The target is Blc, a bacterial outer membrane lipoprotein.

Target sequence: MAQADYLPHQTVEGEQPLPPVAQLDVERYLGTWNQLAAIPQIFTLQCARNVQAQYGLIDATAISVINTCQTWLRRTSRIEGFALVLDTETNAQLRVEFPSVPFSAGEEVNYVVTYIDEDYTWALVGDPERSSGFVLARDKHFSREQWQEVRQIVEARGYNSWRFWTTPTTGGKPVSLPLSIF

Starting binder sequence: MKLDIKFEKDQGNRITLEDGSVIDHIVDKSKKTITLIEKDPDGNEVTMVYDKDGNPTITRKKK

Computed backbone of the complex, before any changes:
């Protein structure tokens, strides 16, 4: 059970829906992203390392999604899906579906880009209720200062940073560490 | 690492990889455990059991 912490600066996750960025440039968002940190989920436990998302354009409001990772026996897991842009004012509130996953279909936003830097080098993504969250980057590593910035932004968006763990990545962090230590 | 999962019912899911590897995810509501079992076509196997506190136990079996 998530209880409010006495320490105000660490505290209760936000009660307002996770806000999107004001505008997302979809074409600049396409291509390959490395997941460098995330809130662990059951459906990603097969992924030991090297979690990537590949986004391509299907049409004006639809994006192809290919998620890959290396498993614990060093095999490739690959899942294909699509994302529908549901909020064309921001382009940052999407519905992602994977047809191979049971009960994936729906019409509600489940993918919110809540931060992206000016150069599109890294992003914070979650869902409106903050039941999920992940940090995507073009590079496979962050500097110490960048990890500190990532933690601060994760907290500014209303997450408890102890829920995020770094994703083991070849060329990056080799082990999973809680974001709260940065 | 702590998994933030609701243990509402027993569940099972199987993923088959392109190379023929099979991954099972098993949620045990009464024990509050999650088990991942990966088996590749060469007979190698890894089992991961996450307990109620999110601590994994990993067992490997070679062919």
């Amino acid at each position: 059970m998530a209880q409010a912490d006495y320490l105000p600066h660490q505290t209760v996750e936000g009660e307002q829906p996770l806000p999107p960025v004001a505008q997302l440039d979809v074409e600049r968002y396409l291509g390959t992203w490395n997941q460098l940190a995330a809130i662990p989920q059951i459906f990603t436990l097969q992924c030991a390392r090297n979690v990537q998302a590949q986004y391509g354009l299907i049409d004006a409001t639809a994006i192809s999604v290919i998620n890959t990772c290396q498993t614990w026996l060093r095999r490739t897991s690959r899942i294909e899906g699509f994302a529908l842009v549901l909020d064309t004012e921001t382009n940052a509130q999407l519905r992602v579906e994977f047809p191979s996953v049971p009960f994936s279909a729906g019409e509600e936003v489940n993918y919110v880009v809540t931060y992206i830097d000016e150069d599109y080098t890294w992003a914070l993504v979650g869902d409106p209720e903050r039941s999920s969250g992940f940090v995507l980057a073009r590079d496979k590593h962050f500097s110490r200062e960048q990890w500190q910035e990532v933690r601060q932004i994760v907290e500014a968006r209303g997450y408890n940073s102890w829920r995020f763990w770094t994703t083991p990545t070849t060329g990056g962090k080799p082990v999973s560490l809680p974001l709260s230590i940065f | 690492m702590k998994l933030d999962i609701k243990f509402e019912k027993d569940q099972g899911n199987r993923i088959t990889l392109e190379d023929g590897s099979v991954i099972d995810h098993i949620v045990d509501k009464s024990k509050k455990t999650i088990t991942l079992i990966e088996k590749d076509p060469d007979g190698n196997e890894v089992t991961m059991v996450y307990d109620k506190d999110g601590n994994p136990t990993i067992t490997r079996k070679k062919k």

Every structure and binding effect described here is a computed prediction, not a measurement.

Does M48L/Y50F make the starting binder, our first reference, stickier to the target in the model?

Result: Yes, it is predicted to be stickier, and this variant becomes the reference. Binder L48 rests against target W72 as the methionine did, and binder F50 keeps the tyrosine's contact with target L45. A branched side chain and a ring without a hydroxyl may suit these nonpolar partners better, though neither mutation is tested alone.

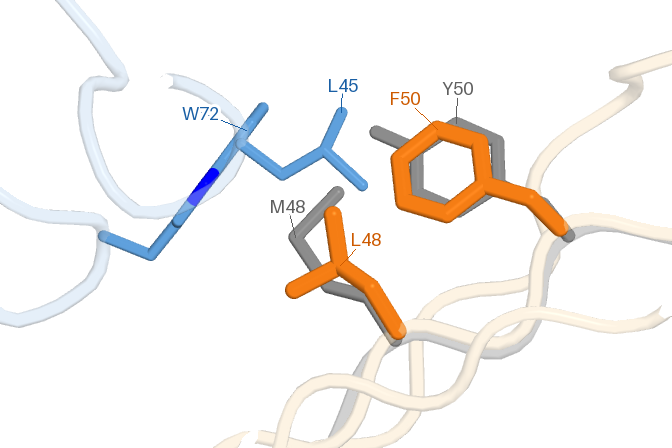
M48L/Y50F beside target L45 and W72, with old side chains in gray, new ones in orange and target residues in blue. Dashes in these pictures mark polar contacts in a single prediction; the text follows the consensus of the predictions, so the two can differ.

What happens to predicted affinity when I5V/L36M is introduced into the binder?

Result: It rises, and both mutations join the reference. Binder V5 still touches target I42. M36, in the binder's third strand, keeps the leucine's contacts with target L45 and Q46 and also reaches W72, which binder I58 now meets too. Fuller packing around the tryptophan, helped by the long, flexible methionine, is a plausible explanation.

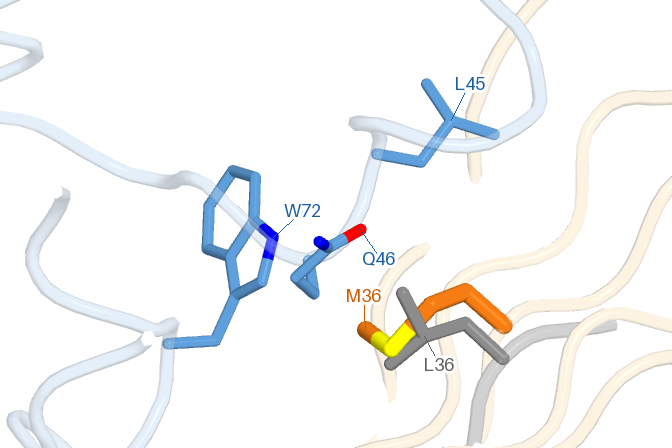
L36M with target L45, Q46 and W72.

Claim: the D19N/I23V/E45S variant and the reference are predicted to bind about equally. True or false?

Result: True, so the reference stays. Binder N19 still lies against target R75 but lacks the charge for a salt bridge, and binder D42 loses its bridge too. Binder V23 retains contact with target Q46, and position 45 remains peripheral. New contacts from binder H25 to target I42 may offset the losses.

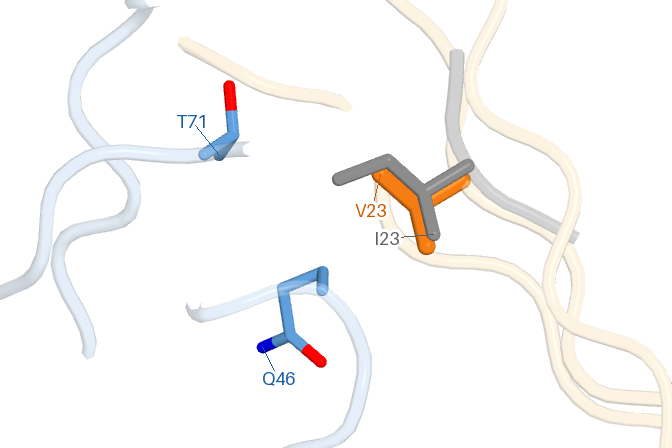
I23V near target Q46 and T71.

Hypothetically, would D4P/K9E/I34V make the binder's predicted binding worse or better?

Result: Neither, and the mutations are set aside. Binder loop positions 4 and 9 have little hold on the target before or after. In the third strand, binder V34 reaches target I42 just as the larger isoleucine does.

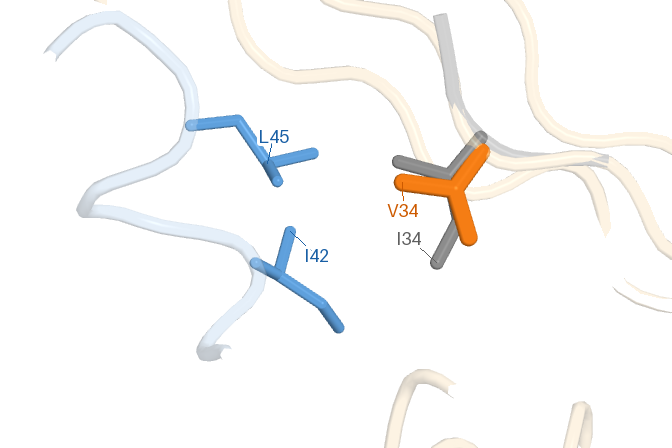
I34V next to target I42 and L45.

Does D19Y/D40F make the modelled binder stickier?

Result: No, it is predicted to be much less sticky, and it cannot be placed reliably on the target. In the reference, both binder aspartates form salt bridges with target R75, and D40 also touches target L73. Aromatic rings remove both charges and add bulk. Since the earlier variant containing D19N held steady, the change at 40 or the extra bulk is a likelier cause than lost charge at 19 alone.

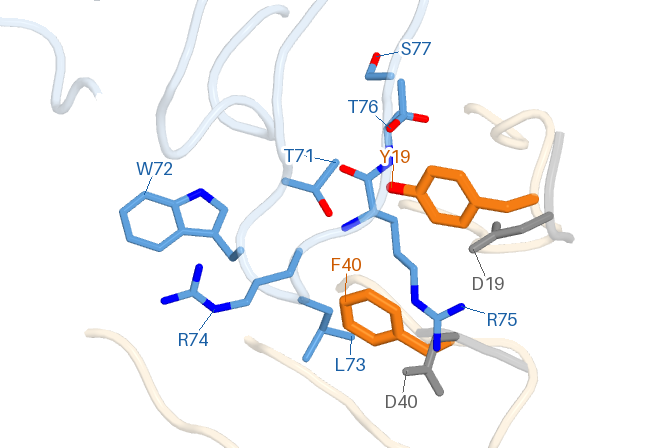
D19Y/D40F laid onto the reference pose, beside target residues T71 through S77.

How does predicted affinity respond when K6R/E45Q is introduced?

Result: It holds steady, as does the reference. Neither lysine nor arginine at binder position 6 makes a lasting contact, and Q45 only grazes target L73, like the glutamate before it. These mild substitutions probably have little to disturb.

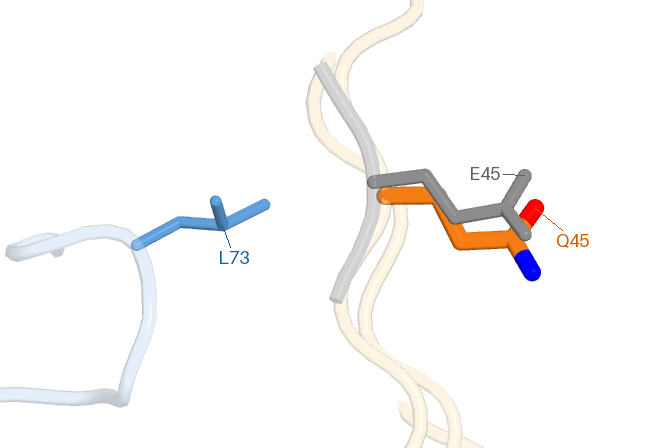
E45Q beside target L73.

Claim: the L3Q/E45L/R60L variant and the reference bind about equally in the model. True or false?

Result: False; the variant is predicted to bind worse and is dropped. Binder L3 lies against target P40, Q41 and L45, whereas the polar glutamine keeps only P40. Binder L60 cannot make the arginine's hydrogen bond to the backbone of target W72, and position 45 stays marginal. Either loss could contribute.

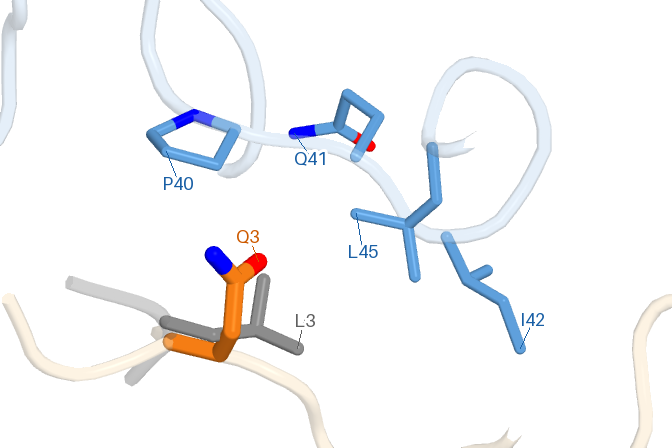
L3Q near target P40, Q41, I42 and L45.

Would E45Q/R60H be expected to make binding worse or better?

Result: Neither, and the reference is unchanged. Binder Q45 again just brushes target L73, while H60 gives up the hydrogen bond to target W72 and finds no stable partner. That bond thus looks dispensable, which shifts suspicion for the previous variant's decline toward L3Q.

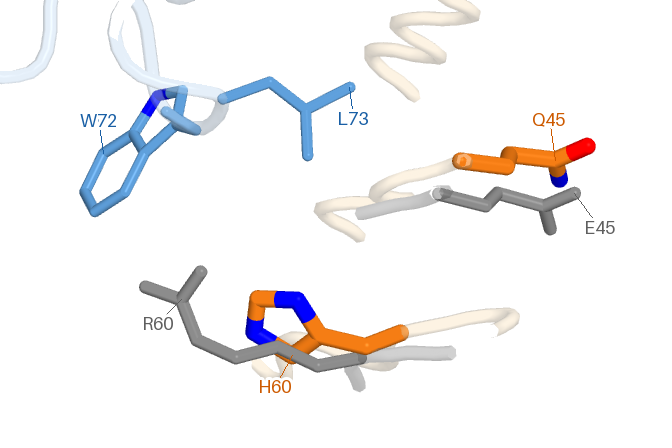
R60H and E45Q with target W72 and L73.

Does L3S/Q11L/N44F make this binder stickier, as computed?

Result: No, it is predicted to be far less sticky and is discarded. The binder shifts on the target. Its small, polar S3 holds none of the leucine's contacts, L11 loses a faint touch on target F43, and R60 loses its bond to target W72. Binder F44 meets target L73 as the asparagine did. Leucine at 3 again seems useful, although the other mutations may share responsibility.

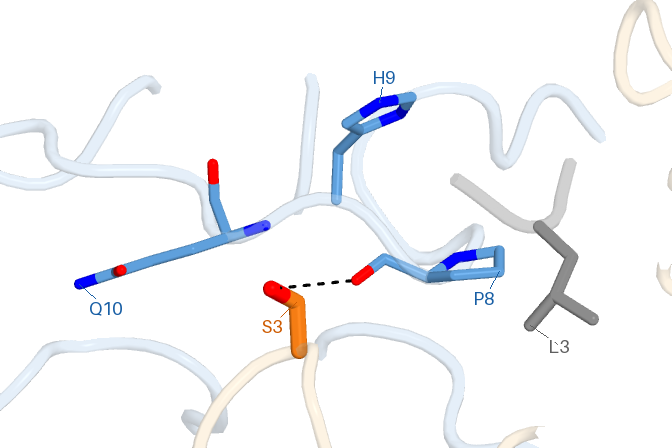
L3S with the old binder laid onto the new pose, near target P8, H9 and Q10.

What happens to computed affinity when the binder receives E38L/E45N/L48E?

Result: It falls sharply, leaving no trustworthy bound arrangement, so the reference stands. Binder E38 normally hydrogen-bonds to target T71 and to the backbone of W72 and L73, which a leucine side chain cannot do. L48E also puts a charge where the binder had nonpolar contact with target W72. Both are plausible causes, more so than the change at peripheral position 45.

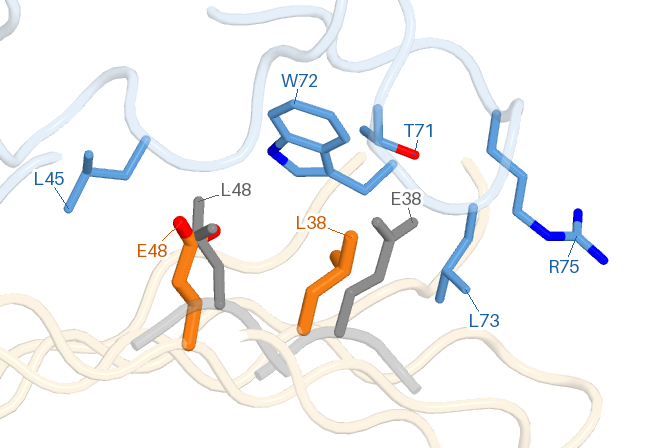
E38L/L48E with target L45, T71, W72, L73 and R75.

Claim: the K2G/K6E variant matches the reference in predicted binding. True or false?

Result: False; it is expected to bind worse and is not kept. Binder K2 leans on target W165, but glycine has no side chain to offer and only skims target P40. Binder V5 also loses target I42, while position 6 remains without a steady partner. The mutations may loosen the binder's N-terminal loop, or the charge reversal may matter.

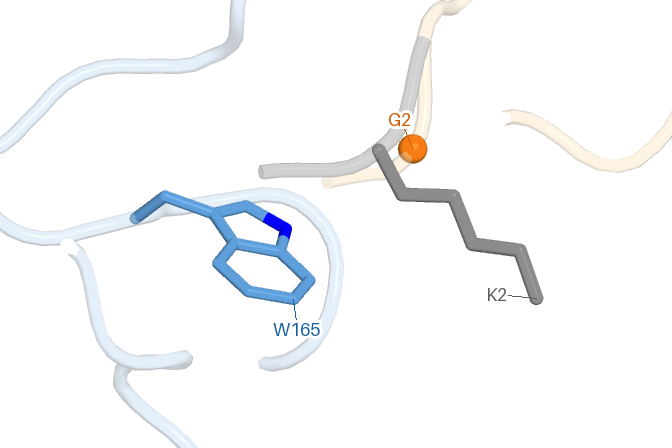
K2G beside target W165.

Hypothetically, would V5T/E18Q weaken or strengthen modelled binding?

Result: Neither, so the reference remains. The more polar T5 of the binder lets go of target I42, and Q18 loses a slight contact with target R78. Possibly compensating, binder D4 gains a salt bridge with target R163, binder Q11 meets target F103, and binder H25 hydrogen-bonds to the backbone of target I42.

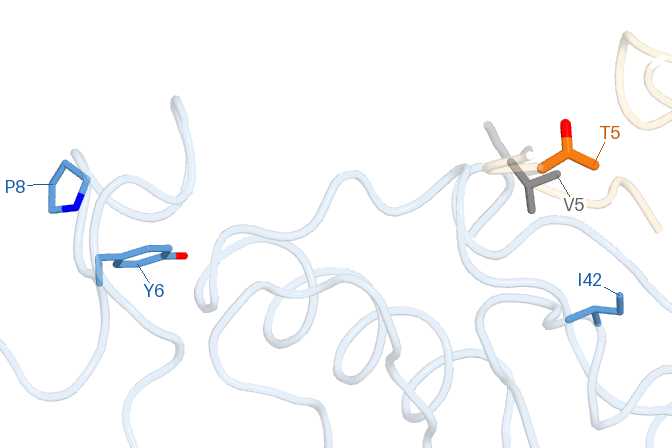
V5T near target Y6, P8 and I42.

Is the binder predicted to be stickier with E18W/E38N?

Result: No, far less sticky, and the variant is rejected. Binder W18 settles against target R78, which the glutamate hardly reached. The shorter N38 still touches target L73 but loses the hydrogen bonds to T71, W72 and L73. Binder H25 trades target Q46 for I42, and binder D4 pairs with target R163, without rescuing the design. Polarity alone appears insufficient at 38, where glutamate's reach and charge may both count.

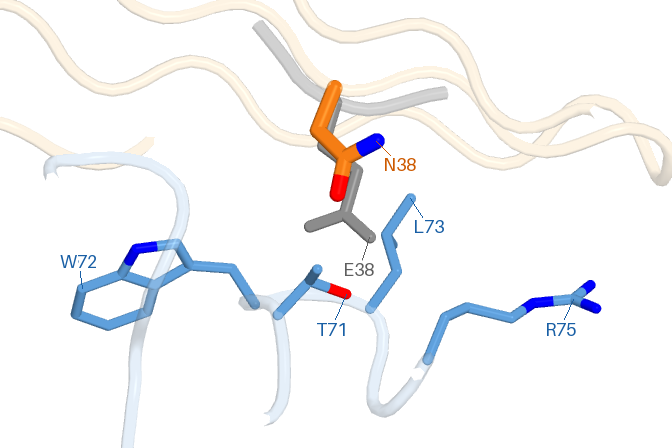
E38N with target T71, W72, L73 and R75.

What happens to predicted affinity when D4P/H25R is introduced?

Result: It holds steady, and neither mutation is adopted. In the second strand, binder R25 preserves the histidine's contact with target F43 and hydrogen bond to Q46, adding bonds to the backbone of I42 and F43. Binder P4 now rests on target P40, but binder V5 loses target I42. Extra hydrogen bonds need not bring a net gain.

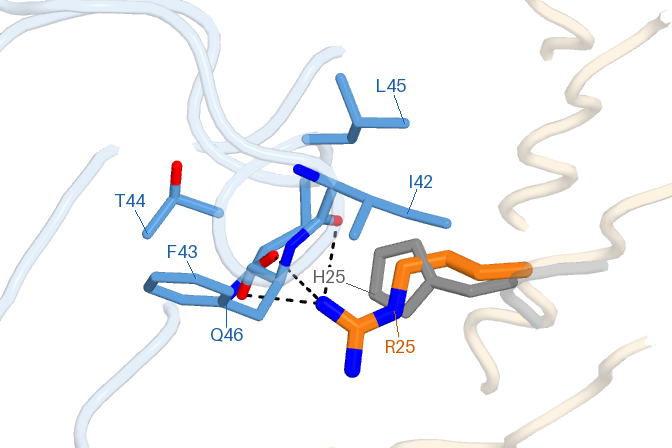
H25R along target I42, F43, T44, L45 and Q46.

Claim: the Q11M/L17M variant and the reference are computed to bind about equally. True or false?

Result: True, and the reference is retained. Binder M11 sits more firmly against target F43 than the glutamine did, M17 extends from target S77 to T71 and R75, and binder H25 picks up target I42. These contacts do not explain why nothing improves.

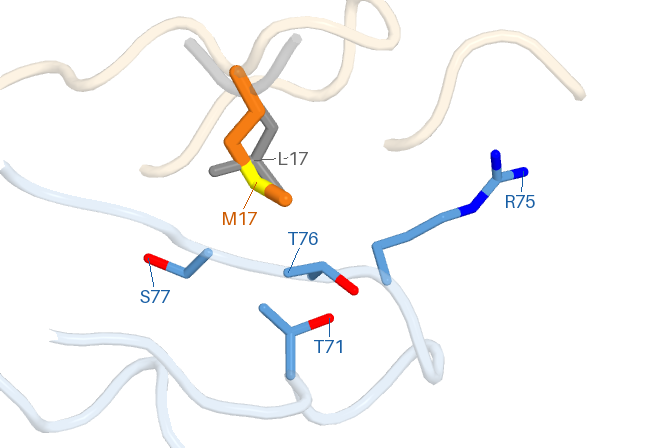
L17M beside target T71, R75, T76 and S77.

Would E38T/D40Q/V46F make predicted binding worse or better?

Result: Much worse, with no dependable binding pose, so the variant is abandoned. On the binder, threonine is probably too short to reproduce E38's hydrogen bonds, glutamine cannot form D40's salt bridge with target R75, and phenylalanine may crowd the place where V46 meets target W72 and L73. Every variant replacing E38 has fared badly, though always with other mutations present.

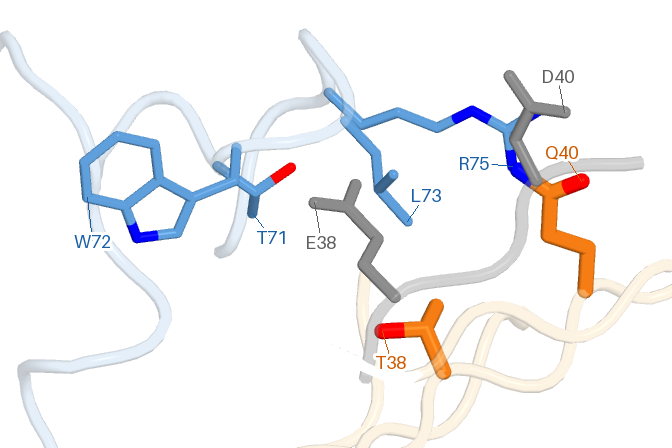
E38T/D40Q with target T71, W72, L73 and R75.

Does M36R/K39S/P41D make the binder stickier in the prediction?

Result: No, it is modelled as much less sticky, has no clear placement on the target, and is not carried forward. Binder K39 and P41 have only glancing contacts in the reference, whereas M36 nestles against target L45, Q46 and W72. A charged arginine in that largely nonpolar spot is the likeliest trouble, though losing the proline could also alter the binder's loop.

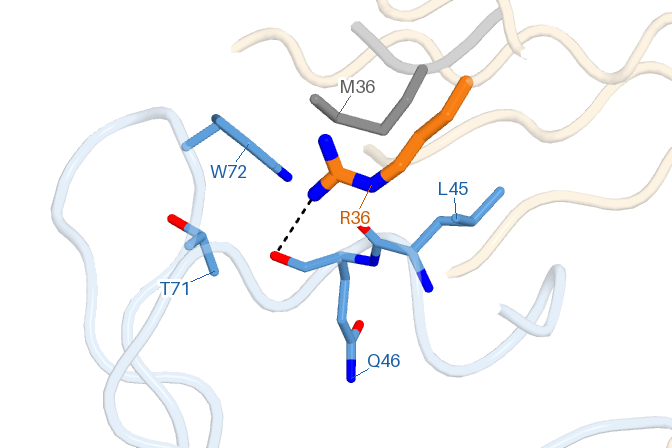
M36R among target L45, Q46, T71 and W72.

What happens to expected affinity when N13H/I23V/I34V is introduced?

Result: It rises, and this variant becomes the reference. Binder H13, V23 and V34 keep their predecessors' partners, target F43, Q46 and I42 respectively, while binder H25 gains packing and a backbone hydrogen bond with target I42. Each valine appeared earlier in a neutral variant, as did those H25 contacts. The histidine ring against target F43, or the combination, may explain the gain, but no variant separates them.

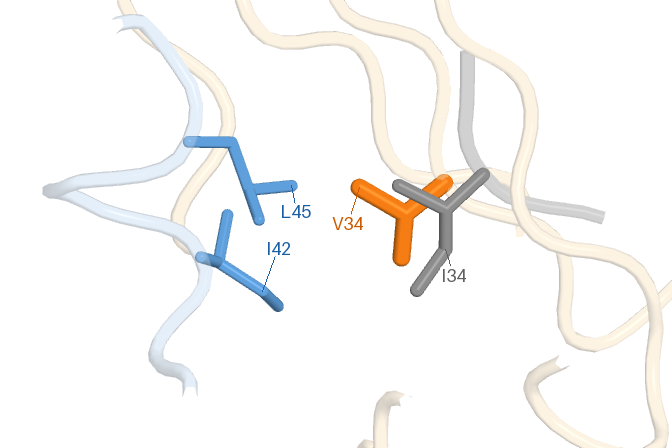
I34V with target I42 and L45.

This reference is the best design overall. It carries I5V/N13H/I23V/I34V/L36M/M48L/Y50F, has a confidently modelled interface, and is predicted to bind far better than the starting binder.

Final binder sequence: MKLDVKFEKDQGHRITLEDGSVVDHIVDKSKKTVTMIEKDPDGNEVTLVFDKDGNPTITRKKK

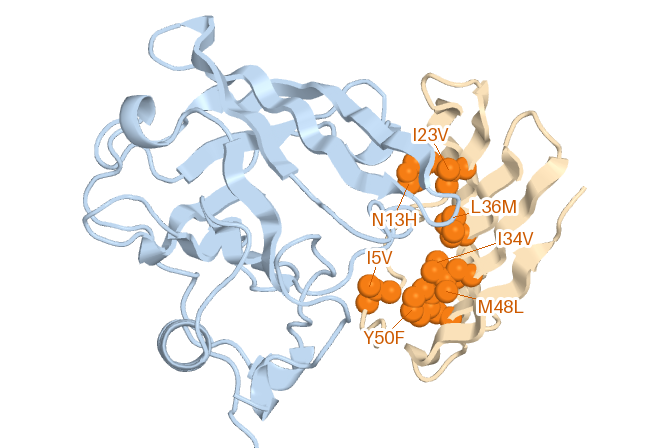
The whole final complex, with the target in pale blue, the binder in pale orange and side chains that differ from the start as orange spheres.

The predictions favor a binder that covers the target's nonpolar loop residues with modestly sized hydrophobic side chains: M36, L48, V46 and I58 around target W72, L3, M36 and F50 against target L45, and V5, V27 and V34 at target I42. Binder H13 meets target F43, V23 and H25 meet target Q46, and K2 rests on target W165.

Beside this packing, they favor glutamate at binder position 38, hydrogen-bonding to target T71 and the backbone of W72 and L73, and acidic residues facing target R75, with D40 apparently more important than D19. Binder positions 4, 9, 45 and 60 seem more forgiving.

Judging from mutations made in combination, the predictions argue against replacing binder E38, placing charge at 36 or 48, putting aromatic rings in place of the aspartates facing target R75, making position 3 polar, or stripping the side chain from position 2.